Nanobody variants against an HTH arsR-type domain-containing protein from Weissella

This site on the HTH arsR-type domain-containing protein from Weissella poses a mixed chemical problem. Small hydrophobic side chains lie among polar and positively charged ones, spread over helices, strands and loops, so a binder has to cover nonpolar patches while giving their neighbors partners to replace water. All structures and outcomes here are computed predictions, untested by experiment.

Target sequence: MGDKMAQEQALLQAVAGFYKVLGNESRLAILHYMVMHPGPVYVSELVAQTGIAQPTVSKHLAILYQNHVVTRETSGNRVYYEIYDQHLKQTLEATFTHLEHMDISN

Starting nanobody: EVQLVESGGGLVQAGGSLRLSCAASGFTTIPHSMDWYRQAPGKQRVVVASILSDGTLLYSNSVKGRFTISRDNAKNTVYLQMNSLKPEDTAVYYCAALVWDPSDGDMFQYWGQGTQVTVSS

Modelled complex:
């Protein structure tokens, strides 16, 4: 009984922390692009497509990578990113789809 | 040419401390980040600490509170202060850099050769 409650509380804390990582408009813009364009994504592509300045894109990717939201790999020594796994990709897709059907005005 | 040279590894007893250094040279621009990775025997190389060009510090949960990354810009050197060492910290530690190359218009990663850290009980 006590171990089950402690495990649930630890899970809830981890999930809350995960959502705090996602709760940034610029990071969500990056993730939205990556969800809609599966496969390897380079920093140059994100800069061009999101309009976010390169130092800011790279900082957000570092945060996302450290928190297991994206993977970071190389082709040669050129760095690319992908959404961490299929479950996360599906979760992000569902979130974006849900909110697209709502009136999101000022 | 870009070079990253780690030093400061060695054998230490559990509970002890070590300070790793990474001397960087050959960069034409300030790296976006300098990182410490580690690779334990039979495991994948994983990031443990990062220092970004704006001073932001990032740590893995396994080292948070025990390890401190820092930089001396005058010496082009990055440090990893490792306190309260545990046997599970035993690994080869690698210095890495992420560099934005404006001529190629993308991000590139460079690695050092690694330095061994062994924590005995």
């Amino acid at each position: 009984m006590g171990d089950k409650m402690a495990q649930e509380q630890a899970l809830l804390q981890a999930v809350a922390g995960f959502y705090k990582v996602l709760g940034n408009e610029s990071r969500l813009a990056i993730l939205h692009y990556m969800v809609m364009h599966p496969g390897p994504v380079y920093v140059s592509e994100l800069v061009a497509q999101t309009g976010i300045a390169q130092p800011t894109v790279s900082k957000h990717l570092a945060i996302l990578y450290q928190n297991h939201v994206v993977t970071r790999e190389t082709s040669g020594n050129r760095v690319y990113y992908e959404i961490y796994d299929q479950h996360l990709k599906q979760t992000l897709e569902a979130t974006f789809t849900h909110l697209e059907h709502m009136d999101i005005s000022n | 040419e870009v070079q990253l040279v780690e030093s400061g590894g060695g054998l230490v007893q559990a509970g002890g401390s070590l300070r790793l250094s990474c001397a960087a040279s050959g960069f034409t621009t300030i790296p976006h980040s300098m990182d410490w990775y580690r690779q334990a025997p039979g495991k994948q190389r994983v990031v443990v600490a990062s220092i970004l060009s704006d001073g932001t510090l990032l740590y893995s949960n396994s080292v948070k509170g025990r390890f401190t990354i820092s930089r001396d810009n005058a010496k082009n050197t990055v440090y990893l202060q490792m306190n309260s060492l545990k046997p599970e910290d035993t690994a080869v530690y690698y210095c890495a850099a992420l560099v934005w190359d404006p001529s190629d218009g993308d991000m590139f990663q460079y690695w050092g050769q690694g330095t061994q850290v062994t924590v005995s009980s």

Numbering is sequential along each chain, with no antibody scheme. Each variant is made from the template, the best design so far.

S33V+F108V changes the binder's CDR1 Ser33, which has no steady contact, and CDR3 Phe108, which rests against target Asn77 and Arg78. Once both mutations are in the sequence, predicted affinity is higher, and this variant becomes the template. Val108 keeps both partners, while Val33 only grazes target Ala62. The contacts do not explain the gain, and neither mutation can be credited alone.

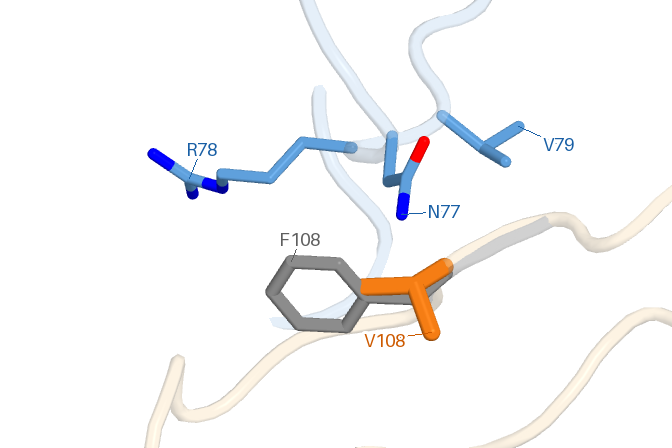
F108V beside target Asn77, Arg78 and Val79, with the old side chain gray, the new one orange and target residues blue. The close-ups each come from a single predicted structure, whose polar contacts are dashed; some don't hold up in repeat predictions, and the text doesn't count them.

T56L replaces a CDR2 threonine that just brushes target Lys59. With it present, the binder's modelled hold stays about the same, and the template is kept. Leu56 lies against target Lys59 and Ile63, but covering them from this position apparently adds little.

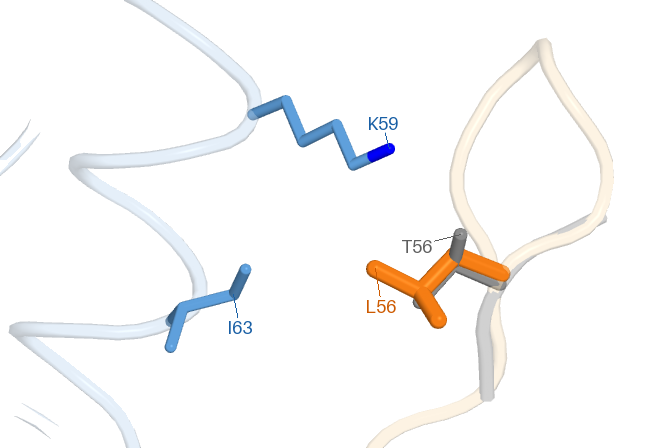
T56L with target Lys59 and Ile63.

V108P replaces the CDR3 valine lying against target Asn77 and Arg78. Its predicted effect on binding is strongly detrimental. No reliable pose emerges, so its contacts are unknown. The flanking binder residues, Met107 and Gln109, normally form backbone hydrogen bonds with target Val79 and Asn77, and proline's constrained backbone may distort that pairing.

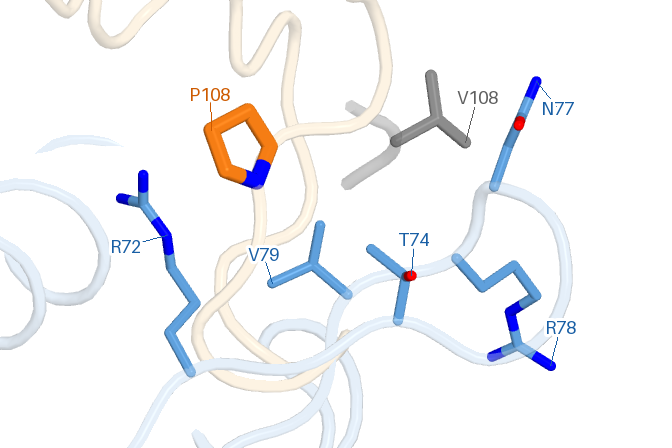
V108P laid onto the template's pose, near target Arg72, Thr74, Asn77, Arg78 and Val79.

L52F+Q109E alters CDR2 Leu52, which sits against target Lys59 and Ala62, and CDR3 Gln109, whose backbone pairs with target Asn77. Introducing the pair sharply decreases predicted affinity. Both positions keep their partners, and Glu109 adds a salt bridge to target Arg72 and contact with target Thr74 and Val79. Binder Leu58, however, loses target Ala62, so the larger ring at 52 may crowd this patch.

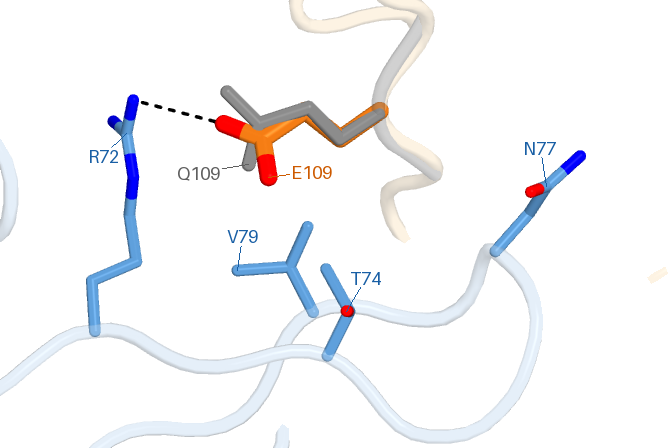
Q109E with target Arg72, Thr74, Asn77 and Val79.

L58A shortens the CDR2 leucine that spans target Ala62, Ile63 and Gln66. Once it is in the sequence, affinity is expected to be much lower. Ala58 reaches only target Gln66, which suggests that leucine's value lies in covering the two hydrophobic helix residues.

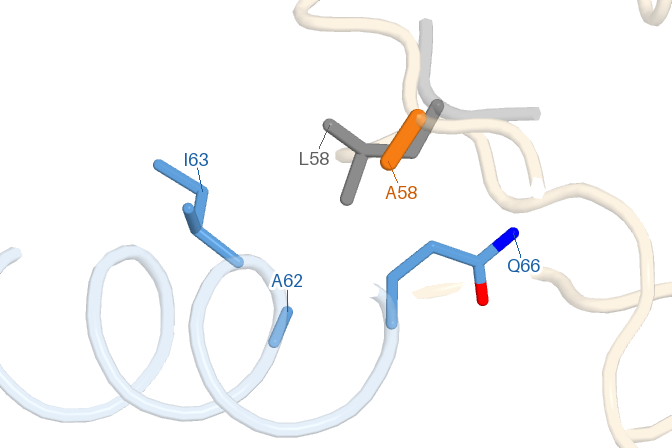
L58A with target Ala62, Ile63 and Gln66.

L58S puts a small polar residue in place of the same leucine over target Ala62, Ile63 and Gln66. Provided it is present, the binder's hold is predicted to loosen. Ser58 keeps only target Gln66, and binder Leu52 loses target Lys59. Lost hydrophobic cover is again the likely cause, though the contacts do not explain why serine costs less than alanine.

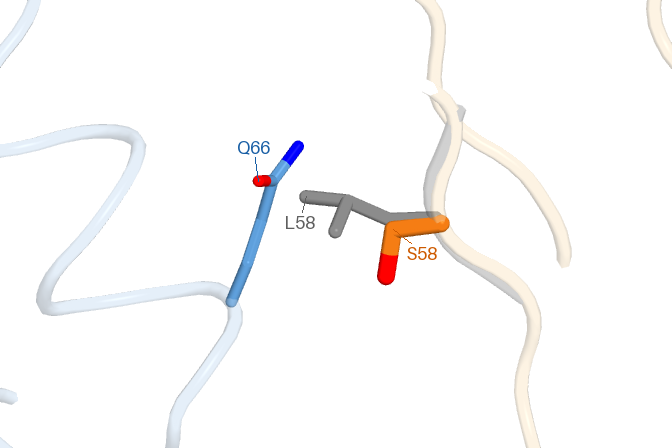
L58S near target Gln66, with the old binder laid onto the new pose.

D54Q+W100H changes CDR2 Asp54, salt-bridged to target Lys59, and CDR3 Trp100, which leans on target Ser44 and Gln54. The computed effect on binding is detrimental. The new glutamine trades the salt bridge for a hydrogen bond to the backbone of target Pro55, and His100 touches only target Gln54. Target Arg78 also switches from binder Asp106 to binder Asp101 and Asp104. The lost charge, the smaller ring or both could be responsible.

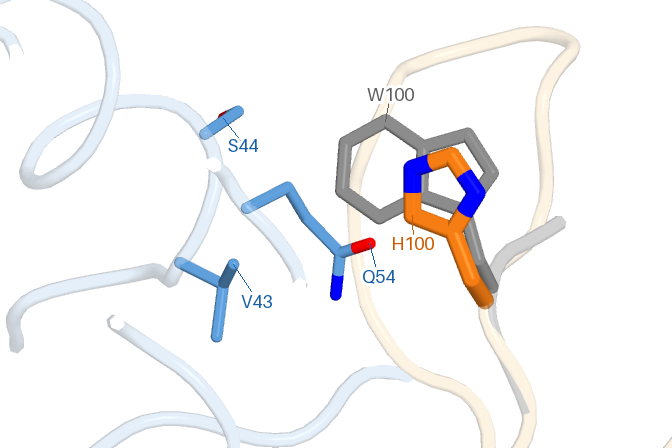
W100H with target Val43, Ser44 and Gln54.

W100H+M107Y replaces that tryptophan along with CDR3 Met107, which touches target Val43 and pairs with the backbone of target Val79. Introducing both decreases modelled affinity. His100 hydrogen-bonds to target Gln54 but leaves target Ser44, while Tyr107 keeps the old contacts and adds target Gln54 and Ser58. Both His100 variants lose the bond from binder Asp106 to the backbone of target Val43, hinting that tryptophan supports the loop, though neither isolates it.

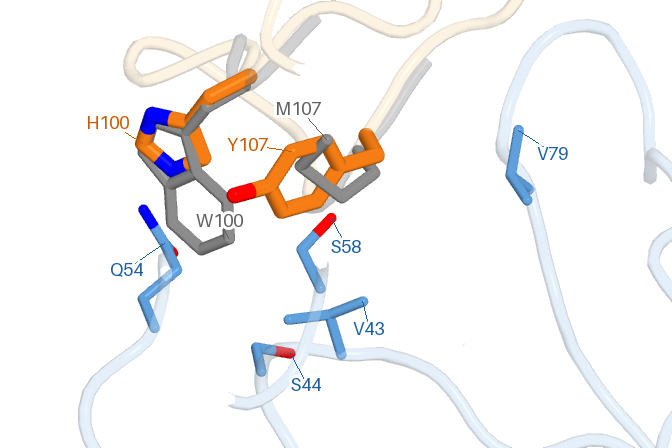
W100H+M107Y with target Val43, Ser44, Gln54, Ser58 and Val79.

T29L+Q109E changes CDR1 Thr29, which has no steady contact, and Gln109, the backbone partner of target Asn77. With both in the sequence, predicted affinity is essentially unchanged, and the template stays. Leu29 also finds no partner, while Glu109 again forms a salt bridge with target Arg72, perhaps only repaying the cost of shedding water. This tolerance points to L52F as the likelier problem in L52F+Q109E.

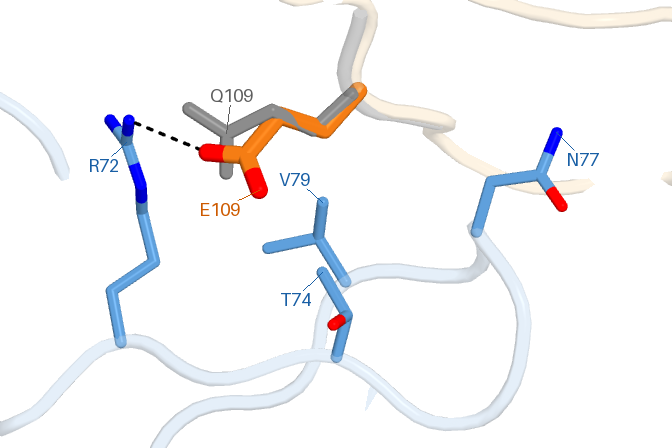
Q109E beside target Arg72, Thr74, Asn77 and Val79.

L52W+T56D alters two CDR2 residues: Leu52, against target Lys59 and Ala62, and Thr56, at the edge of that lysine. With the pair present, the predicted hold loosens greatly. Trp52 keeps both partners and Asp56 forms a salt bridge with the lysine, but hydrogen bonds disappear from binder Tyr37 to target Tyr65 and from binder Asp106 to target Val43. As with phenylalanine, a bulky ring at 52 may shift how the binder sits.

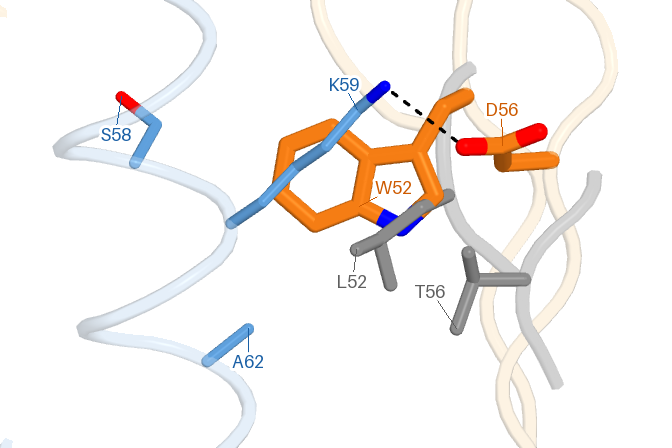
L52W+T56D with target Ser58, Lys59 and Ala62.

M107H replaces the CDR3 methionine that touches target Val43 and bonds to the backbone of target Val79. Its modelled effect on binding is unfavorable. His107 keeps those contacts and adds hydrogen bonds to target Ser58 and Tyr81, while binder Asp106 and Val108 lose some packing. A flexible nonpolar chain may suit this spot better than a rigid polar ring, which would also fit the Tyr107 variant.

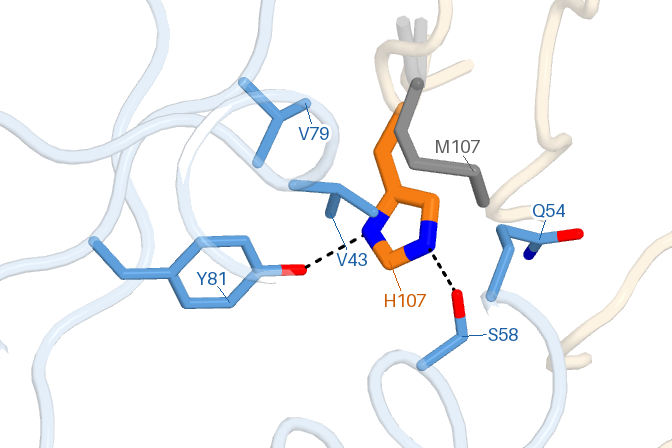
M107H with target Val43, Gln54, Ser58, Val79 and Tyr81.

L58V+D106F changes the CDR2 leucine over target Ala62, Ile63 and Gln66, along with CDR3 Asp106, which hydrogen-bonds to target Val43 and Ser44 and pairs with target Arg78. Introducing both greatly decreases expected affinity. Val58 contacts only target Gln66. Phe106 lies against target Tyr42 and Arg78 but cannot make aspartate's polar bonds. Losses at both positions probably contribute.

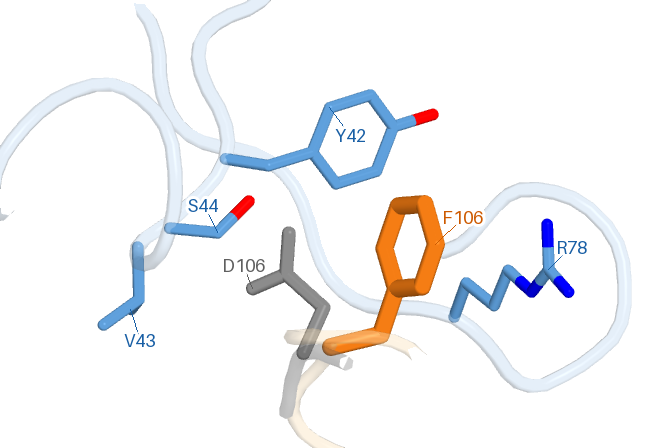
D106F with target Tyr42, Val43, Ser44 and Arg78.

L58D places a charge where binder Leu58 covers target Ala62, Ile63 and Gln66. Once it is in the sequence, computed affinity is far lower. Asp58 retains only target Gln66, and the binder's framework residues Tyr37 and Val47 both lose target Tyr65. A short carboxylate is probably a poor match for the nonpolar patch, which every replacement of this leucine fails to reach.

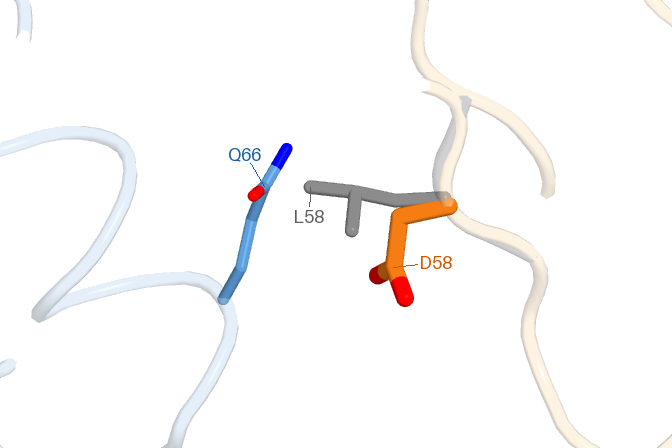
L58D near target Gln66, with the old binder laid onto the new pose.

H32D replaces a CDR1 histidine hydrogen-bonded to target Gln54. Provided it is present, the binder's hold is predicted to tighten, and this variant becomes the template. Asp32 hydrogen-bonds to both target Gln54 and Ser58 and nestles against the serine. In CDR3, Trp100 regains target Val43 and Met107 again rests on target Val79, although Asp106 loses its salt bridge. The compact carboxylate likely suits two neighboring hydrogen-bond donors.

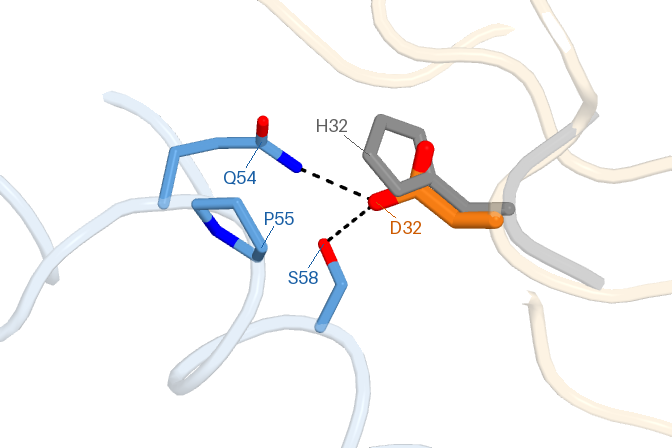
H32D with target Gln54, Pro55 and Ser58.

L52Q+Y59R alters CDR2 Leu52, against target Lys59 and Ala62, and CDR2 Tyr59, whose backbone bonds to target Gln66. The predicted effect on binding is detrimental. Gln52 bonds to the backbone of target Lys59 but leaves the alanine, and Arg59 scarcely reaches target Gln66. Either the lost nonpolar contact or the lost backbone bond could account for the drop.

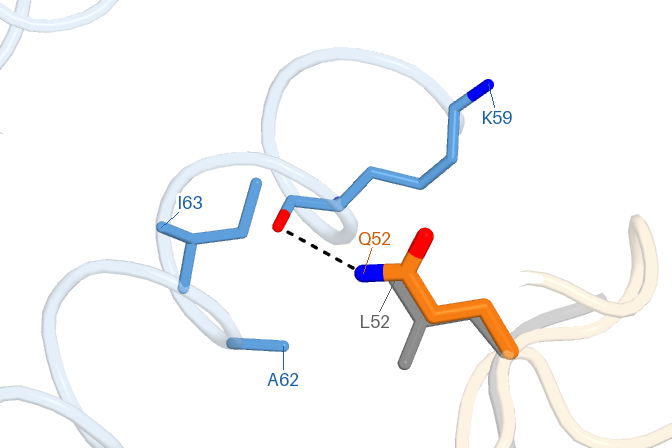
L52Q with target Lys59, Ala62 and Ile63.

D104L+V108F changes two CDR3 residues: Asp104, whose backbone bonds to target Arg78, and Val108, which now touches only target Asn77. Introducing the pair increases predicted affinity, and it is carried into the template. Leu104 has no steady contact, while the restored Phe108 covers target Asn77 and Arg78, and binder Asp106 regains its salt bridge to that arginine. The ring may steady the arginine, or removing Asp104 may remove a competing charge.

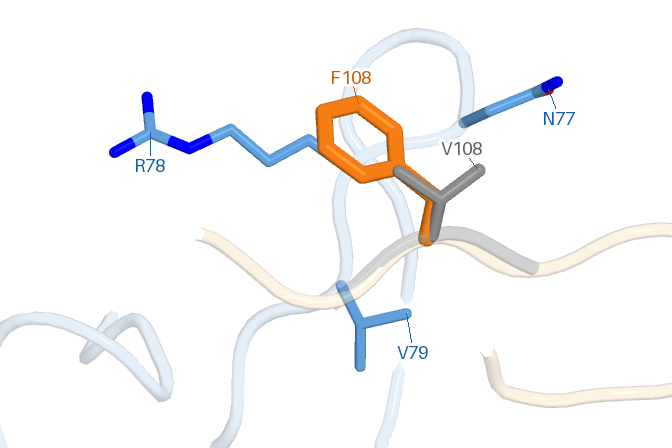
V108F with target Asn77, Arg78 and Val79.

Q109M replaces the CDR3 glutamine that now touches target Thr74 as well as pairing with target Asn77. Once it is in the sequence, expected affinity is about the same, and the template is kept. Met109 makes the same contacts, consistent with a position that works mainly through its backbone.

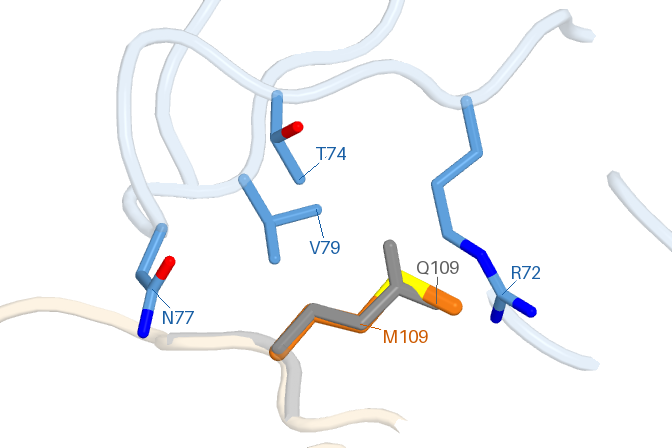
Q109M with target Arg72, Thr74, Asn77 and Val79.

T56S+D106E changes CDR2 Thr56, which skims target Lys59, and CDR3 Asp106, bonded to target Val43, Ser44 and Arg78. With both present, the modelled hold loosens. Ser56 stays marginal, and binder Leu52 loses target Ala62. Glu106 keeps the salt bridge but none of the hydrogen bonds to target Val43 and Ser44, so its extra methylene probably carries the carboxylate out of position, though T56S may contribute.

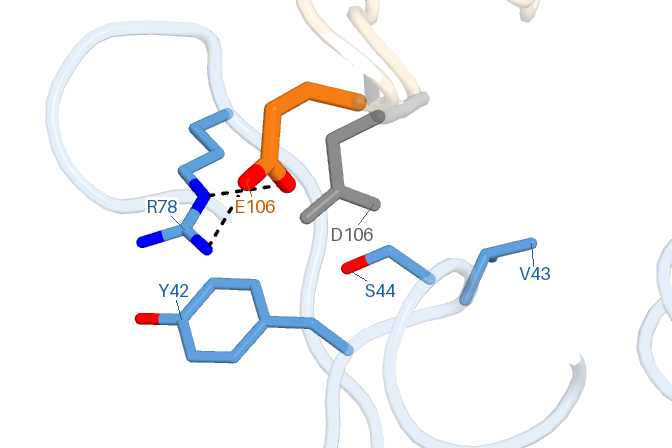
D106E with target Tyr42, Val43, Ser44 and Arg78.

The best design overall is the template left by D104L+V108F. It differs from the start by H32D+S33V+D104L and is predicted to bind far better.

Final sequence: EVQLVESGGGLVQAGGSLRLSCAASGFTTIPDVMDWYRQAPGKQRVVVASILSDGTLLYSNSVKGRFTISRDNAKNTVYLQMNSLKPEDTAVYYCAALVWDPSLGDMFQYWGQGTQVTVSS

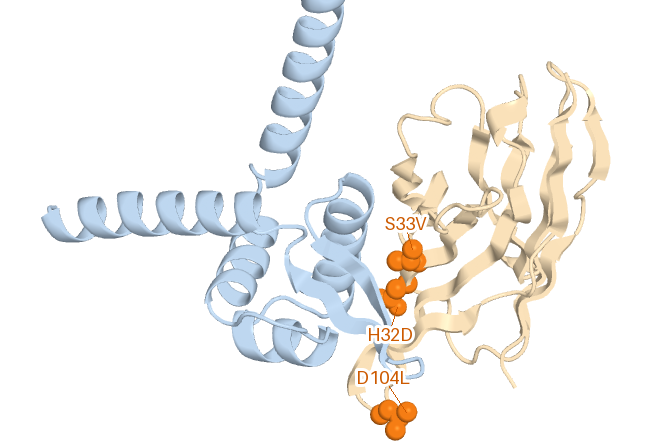
The final complex, with the target pale blue, the binder pale orange and the side chains that differ from the start as orange spheres.

The predictions favor a binder that meets the target's helices with aliphatic side chains and short acids. Binder Leu52 and Leu58 cover the patch around target Ala62, binder Asp32 bonds to target Gln54 and Ser58, and binder Asp54 pairs with target Lys59. Single mutations support Leu58 and Asp32, while the case for the other two rests on paired changes. Binder Asp35, Tyr37, Val47 and Leu98 contact target Tyr65 or Arg72 but are never varied.

In CDR3, the predictions favor a large ring at 100, aspartate at 106 for the backbone of target Val43 and Ser44, and flexible methionine at 107, with the backbones of 107 and 109 paired to the target. Phenylalanine and valine both appear workable at 108, and binder positions 56 and 109 tolerate some change. The predictions disfavor proline at 108, shorter or polar residues at 58 and histidine at 107, and less certainly aromatic bulk at 52 or replacing Asp106. An added salt bridge or hydrogen bond does not by itself raise predicted affinity, especially when existing contacts are lost to make it.